# Side-chain edits in a minibinder against a putative amidase domain

A site built largely from loops poses a mixed chemical problem: a binder must satisfy exposed backbone groups and scattered charges while covering the aromatic and proline rings between them. The site here belongs to a putative amidase domain-containing protein from Bacillaceae, and the binder has 90 residues, with three helices and a long loop. All structures are predicted, and every binding outcome is inferred from them rather than measured.

Target sequence: MKEEIEKEEATAELLGQYEPEATGTINLKNERAYAEKHYKNYNKGYPEFGNDCTNFVSQILAEGGRREVYPMHLPSYTTDSKYWYMKKRPDNSWGWSKSWTVVSDLYAHLVRTQKGYSSTSKSSIISNAKSGDVIQFKKPGADRYSHTMWIYEKQSSNLLLSGHDNDYLKRSFNAITGYAKYRIIKM

Starting binder: QEEIKFLRKVLREYNETMEKLNKEAEKLKNSKDPEDRRLFAAINILMILLYILAIAFFRGVNIGTLYDEDDDEDMRVLTPEEIEEKRRRQ

Predicted structure:
């Protein structure tokens, strides 16, 4: 499992340079408006998960114009990180991809088209980050990253982050403790 | 509890089967070979039939709530009652 997850993430990073047109143009103003509206008033047009952090960031990215990627027929759930969607099926049940809701799988999806950058240094992350990027967090000794947030605003020596679980619009990156490694995905 | 486990098993098998069939169909979708065209059509018809059967089997069941919850893999949709409880704890 651990080796398989790392292998999928590495494979997705290598392949990302070959699919640049799938993402469309990203509208940061729309993303910020979405985060402002929904960071604590969850959008009832989407399902809510017990750990909603990745689902919320996926919603922000979709609001900014990132296009969903569907299989030809929508199962109720798909694990292939090539796909990224949250959509009602013809019978009104939800179908979604693991990449929409799960930290590692969102990363594996996004780096198919976007560059990733990781570091144990917060200052290195800050210098490489831009507003609108995705950031993920890894606890000391963990096998995988466990939390996803969205970069509402890049500052010269800090990042202001939006997220669910916990619910923040502008959480200071410098104030976040308890993690040992960070990665950003350049949107 | 045991009924929920059975439903989860059937749902997992349905989703895995659909994923495999989608992958096979994707390999074939742009092929001009006549045999591949027939196989592509057959796979699509099979997936439609499986979807119809799944609708009948899961009638009246909120499928999203059947998935197992995992701290590291959040795959289960919360019920309205669970959402209200979550809000009270904040």
């Amino acid at each position: 499992m651990k080796e398989e997850i790392e292998k999928e993430e590495a494979t997705a990073e290598l392949l990302g340079q070959y699919e640049p047109e799938a993402t469309g143009t990203i509208n940061l103003k729309n993303e910020r408006a979405y985060a402002e509206k929904h960071y604590k008033n969850y959008n009832k047009g989407y399902p809510e998960f017990g750990n909603d952090c990745t689902n919320f960031v996926s919603q922000i990215l979709a609001e900014g114009g990132r296009r969903e990627v569907y299989p030809m027929h929508l199962p109720s759930y798909t694990t292939d990180s090539k796909y990224w969607y949250m959509k009602k099926r013809p019978d009104n049940s939800w179908g979604w991809s693991k990449s929409w809701t799960v930290v590692s799988d969102l990363y594996a999806h996004l780096v198919r088209t976007q560059k990733g950058y990781s570091s144990t240094s917060k200052s290195s992350i800050i210098s490489n980050a831009k507003s609108g990027d995705v950031i993920q967090f890894k606890k000391p000794g963990a096998d995988r990253y466990s939390h996803t947030m969205w970069i509402y605003e890049k500052q010269s020596s800090n990042l202001l982050l939006s997220g669910h679980d916990n619910d923040y619009l502008k959480r200071s990156f410098n104030a976040i403790t308890g993690y040992a490694k960070y990665r950003i995905i350049k949107m | 509890q045991e009924e929920i486990k059975f439903l989860r098993k059937v749902l997992r098998e349905y989703n895995e089967t659909m994923e495999k069939l989608n992958k096979e169909a994707e390999k074939l979708k742009n092929s001009k070979d006549p045999e591949d065209r027939r196989l592509f059509a057959a796979i699509n018809i099979l997936m439609i039939l499986l979807y119809i059967l799944a609708i009948a089997f899961f009638r009246g069941v909120n499928i999203g709530t059947l998935y197992d919850e995992d701290d590291d893999e959040d795959m289960r949709v919360l019920t309205p009652e669970e959402i209200e409880e979550k809000r009270r704890r904040q």

Each variant is made from and compared with the reference, the best design so far. Target residues are labelled as such; all others belong to the binder.

## 1. N44H, M47F, Y51F, D74N

N44 and M47 contact target H73, Y51 hydrogen-bonds to target D91, and D74 bonds to the backbone of target G50 and N51. The four edits render the binder far less potent in the prediction. No reliable pose emerges, so the loss cannot be traced to a particular contact.

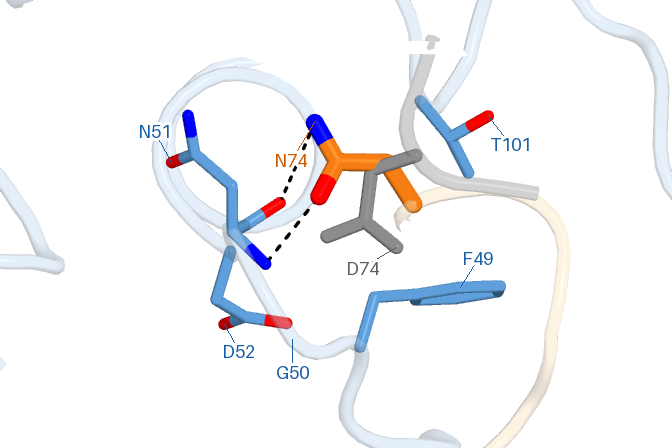
D74N, with the old side chain gray, the new one orange, and target F49, G50, N51 and T101 blue. Here and below, any dashes link polar atoms that lie close in one sampled model; the text follows the consensus of the predictions, so the two can differ.

## 2. G64N, K86R

In the loop, G64 grazes target W96; in helix 3, K86 pairs with target E48 and D165. Introducing both edits improves predicted binding, and this variant becomes the reference. N64 lies against target W94 and hydrogen-bonds to its backbone, while R86 keeps target E48, loses target D165 and reaches the backbone of target G50. The added loop anchor may help, but neither edit is isolated.

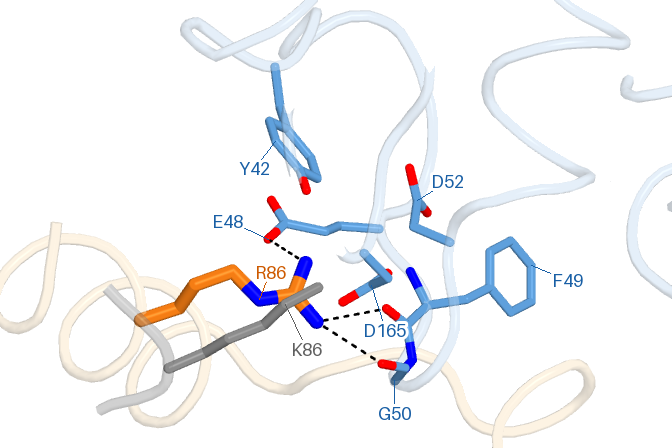
K86R beside target E48, F49, G50 and D165.

## 3. D74G

Loop residue D74 rests against target N51 and V102, with its backbone bonded to target T101. D74G yields a binder predicted to grip the target more firmly, and is carried forward. The G74 backbone bonds to both target W96 and T101, although E73 loses backbone bonds to target G50 and N51. Glycine's small size and flexibility plausibly let the loop settle more favorably.

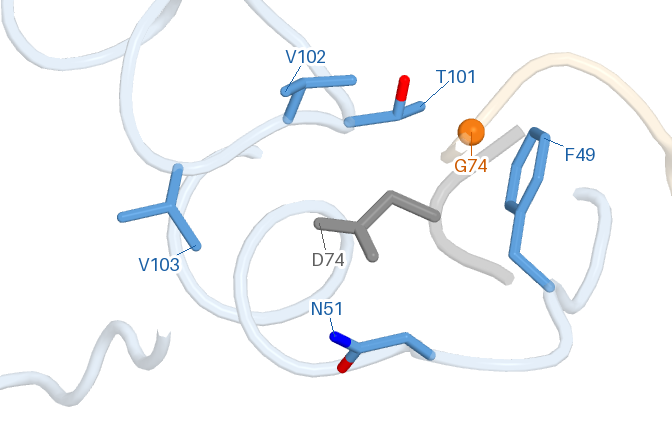
D74G near target N51, T101 and V102.

## 4. L7Y, I63P

L7 in helix 1 makes no consistent target contact, and loop residue I63 touches target S93. Together, the edits appear to impair modelled binding severely. The pose is uncertain, leaving the cause open: proline may constrain the loop, or tyrosine may disturb the binder's own packing.

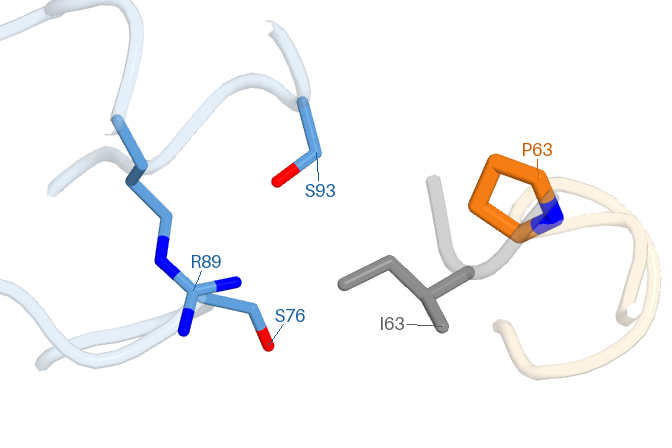
I63P overlaid on the reference pose, near target S76, R89 and S93.

## 5. A25S, E26K, I55Q, E73N

A25 touches target M72, E26 engages target K82 and Y83, I55 meets target D91, and E73 only brushes the target. This variant is a far weaker predicted binder, with no dependable pose. Placing lysine beside target K82 could turn attraction into repulsion, though any of the edits may contribute.

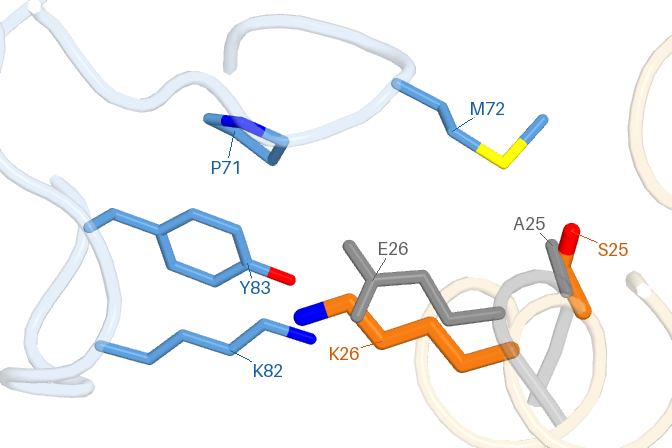
E26K and A25S overlaid on the reference pose, with target P71, M72, K82 and Y83.

## 6. M75V

Loop residue M75 lies against target Y77. M75V is predicted to render the binder much less potent. Valine still touches that ring, while contacts shift around N15, E19 and Y67. The contacts do not readily explain so large a loss; a short, beta-branched side chain may suit this loop less well than flexible methionine.

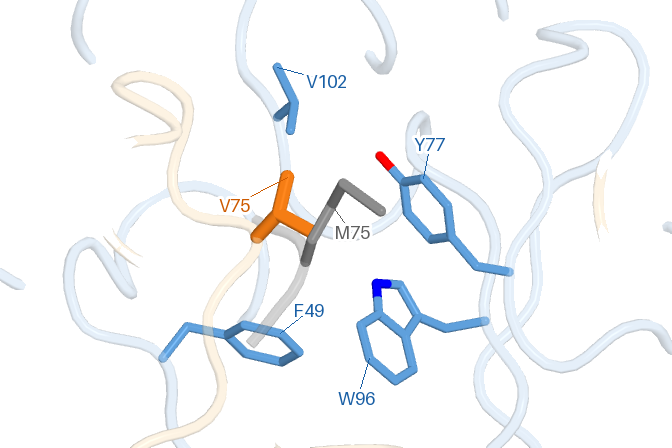
M75V among target F49, Y77, W96 and V102.

## 7. N44E, I63P

N44 in helix 2 hydrogen-bonds to target H73, and I63 touches target S93. Introducing the pair brings a decline in computed binding. Both new residues preserve those contacts, but hydrogen bonds from N15 to target S76 and from Y51 to target D91 are lost, suggesting an indirect effect on fit.

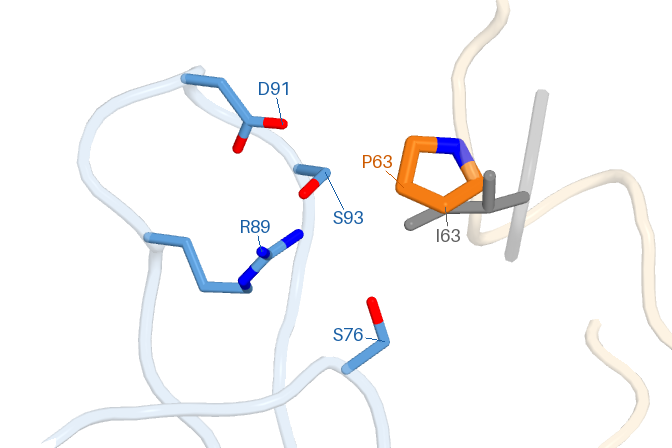
I63P near target S76, R89, D91 and S93.

## 8. K23L

K23 in helix 1 makes only marginal contact with target D80. K23L yields a binder expected to grip about as firmly as the reference, and is not retained. Leucine contacts target D80, K82 and Y83, but N15 loses hydrogen bonds, which may offset the added packing.

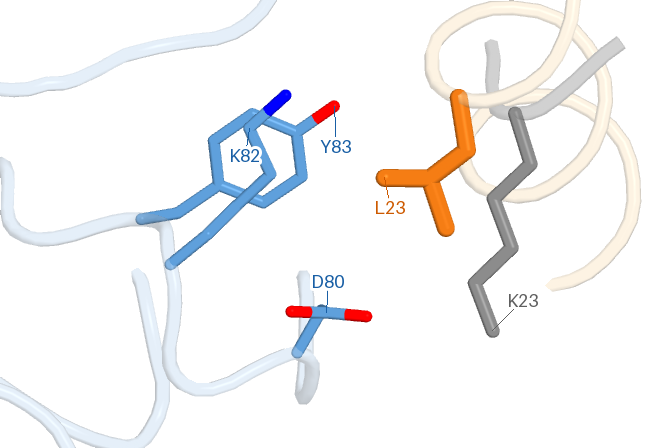
K23L beside target D80, K82 and Y83.

## 9. E26M

E26 in helix 1 forms a salt bridge with target K82 and a hydrogen bond with target Y83. E26M appears to impair predicted binding. Methionine gives up both interactions and rests against target M72, a nonpolar contact that seems a poor exchange for the carboxylate's two partners.

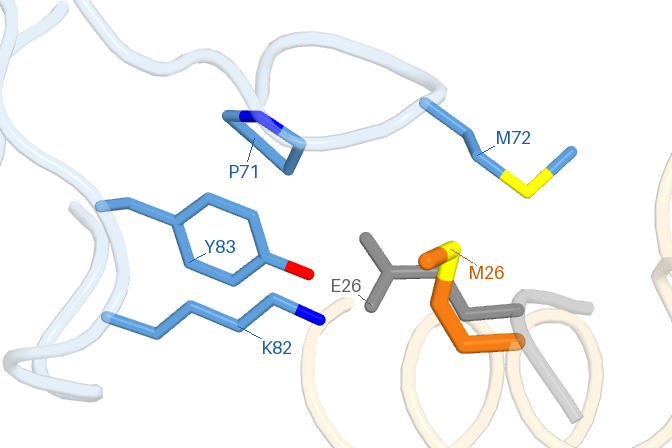
E26M with target P71, M72, K82 and Y83.

## 10. M75R, I83R

M75 contacts target Y77, and I83 in helix 3 lies against target E48. The double-arginine variant is a weaker binder in the model. R75 still touches target Y77, and R83 adds a salt bridge to target E48 and a bond to the backbone of target Y46. Hydrogen bonds lost at N15 and Y51 may outweigh these gains.

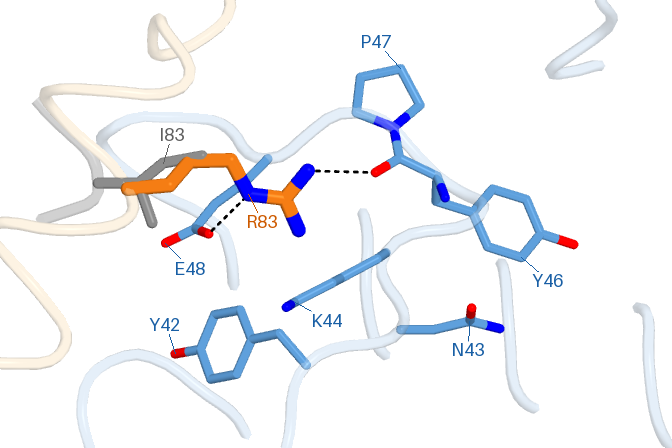
I83R near target Y46, P47 and E48.

## 11. L11K, M18G, E19G, I63H

Along helix 1, L11 skims target S76, M18 covers target P75, and E19 engages target T78, T79 and D80; in the loop, I63 meets target S93. The edits render the binder far less potent by prediction, and no clear pose results. Two adjacent glycines remove packing surface and could destabilize the helix, although their effect is not isolated.

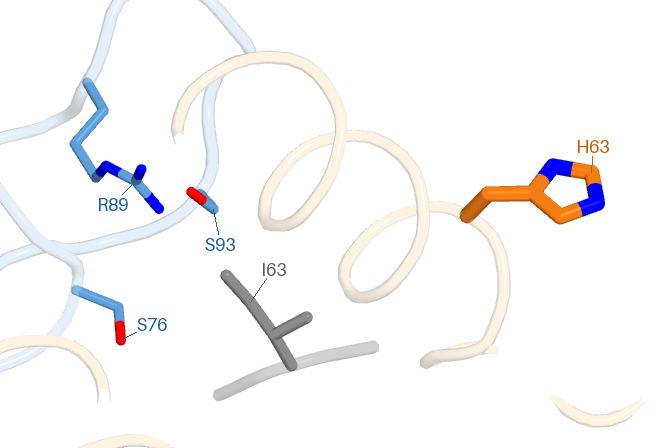
I63H overlaid on the reference pose, near target S76, R89 and S93.

## 12. N15D, M47A, V77I, I83R

N15 hydrogen-bonds to target S76 and Y77, M47 touches target H73, V77 sits among target P47, F49 and W96, and I83 meets target E48. Introducing all four gives no appreciable shift in predicted binding, so the reference stands. D15 keeps the hydrogen bonds, A47 keeps its contact, I77 also reaches target W94, and R83 pairs with target E48. Individual gains and losses may cancel.

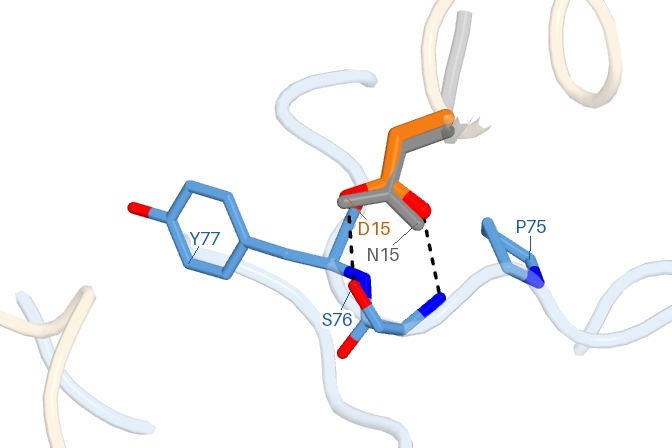
N15D beside target P75, S76 and Y77.

## 13. E26T, N44I, I63Q, R87H

E26 and R87 form salt bridges with target K82 and E48 respectively, N44 bonds to target H73, and I63 touches target S93. The edits yield a binder modelled to grip much less firmly. The pose shifts, and T26 and I44 have no consistent partners. Hydrogen bonds from Q63 to the backbone of target W94 and from H87 to target E48 apparently cannot compensate for the lost polar anchors.

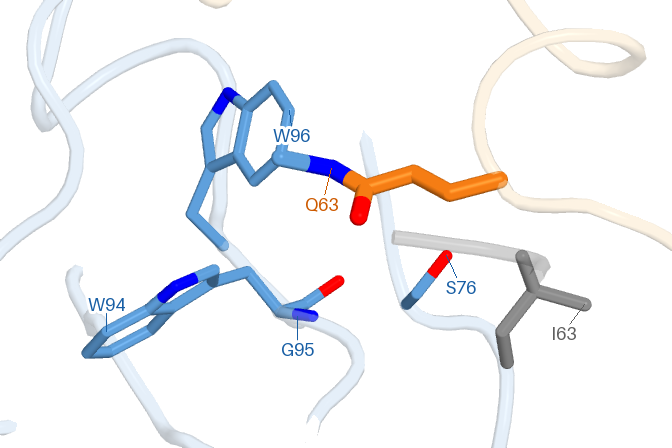
I63Q, with the reference binder overlaid on the variant's pose, near target W94, G95 and W96.

## 14. N15D, M18I, E19I, R86K

N15, M18 and E19 line the target loop from P75 to D80, with E19 close to the like-charged target D80; R86 pairs with target E48. The combination appears to improve predicted binding and becomes the reference. D15 retains the hydrogen bonds, both isoleucines contact target P75, and I19 also meets target T78. K86 bridges target E48 and D165, while K23 now pairs with target D80 and Q90 bonds to target D165. Relief of charge repulsion at position 19 is one plausible contribution.

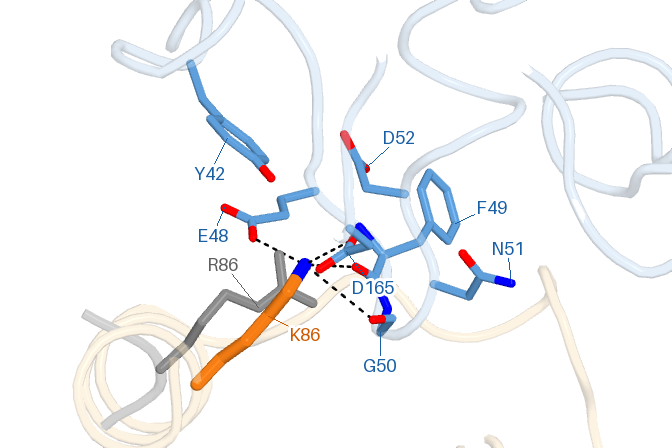
R86K beside target E48, F49, G50 and D165.

## 15. D15N

D15 hydrogen-bonds to the side chain of target S76 and the backbone of target S76 and Y77. As a variant of the reference, D15N is a weaker predicted binder. Asparagine keeps the bonds to target S76 but loses that to target Y77. This single reversion supports aspartate in this background, probably because its two acceptor oxygens suit the loop's backbone NH groups.

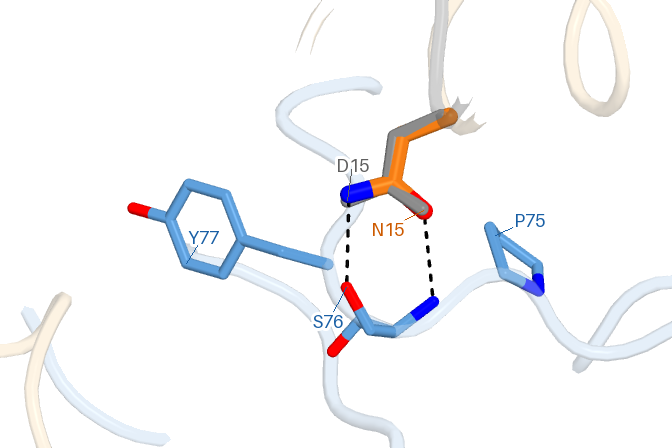
D15N beside target P75, S76 and Y77.

## 16. N44E

N44 hydrogen-bonds to target H73. N44E leaves the predicted potency essentially unchanged and is not retained. Glutamate preserves the bond and adds contact with target M72. This tolerance points toward I63P as the liability in variant 7, although the references differ.

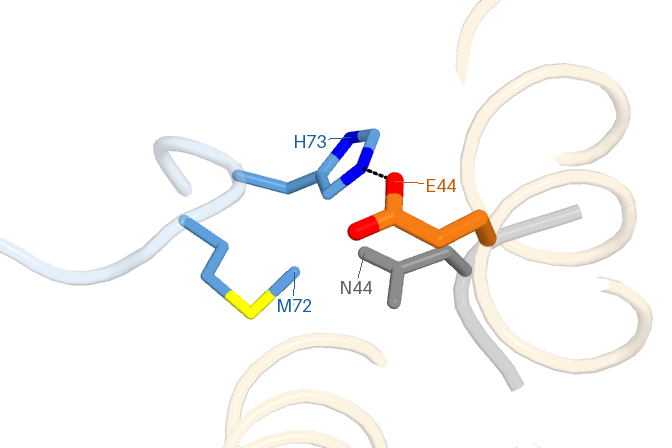
N44E beside target M72 and H73.

## The best design and what the predictions favor

Variant 14 is the best design, with far better predicted binding than the start. It carries N15D, M18I, E19I, G64N and D74G, and position 86 has returned to lysine.

Final binder: QEEIKFLRKVLREYDETIIKLNKEAEKLKNSKDPEDRRLFAAINILMILLYILAIAFFRGVNINTLYDEDDDEGMRVLTPEEIEEKRRRQ

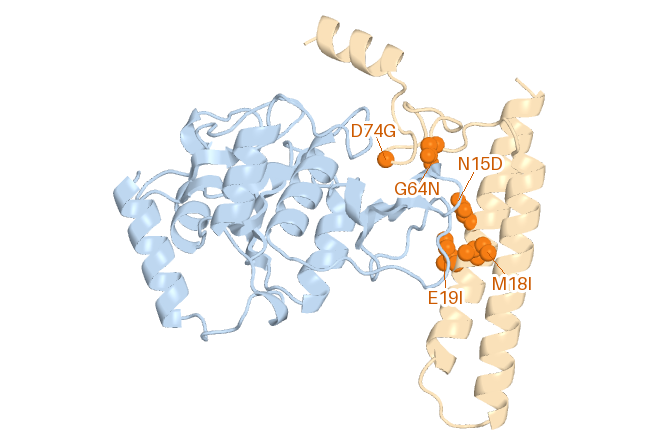
The final complex, with the target pale blue, the binder pale orange, and side chains that differ from the start as orange spheres.

On helix 1, the predictions favor two carboxylates, each supported by a single edit: D15 facing target S76 and Y77, and E26 facing target K82 and Y83. Nonpolar residues at 18 and 19 cover target P75, though their benefit is seen only in combination. On helix 2, position 44 accepts asparagine or glutamate as a hydrogen-bond partner for target H73.

In the loop, the predictions favor glycine at 74, whose backbone meets target W96 and T101, and methionine at 75 against target Y77. N64 adds a plausible anchor at target W94, V77 and L78 pack around target F49, and the basic K86 and R87 complement the acidic patch around target E48.

The changes to avoid are replacing the acid at 26, shortening M75 to valine and, on less direct evidence, placing proline at 63 or glycines at 18 and 19. Added packing or salt bridges bring no predicted gain in the variants that also lose hydrogen bonds at position 15.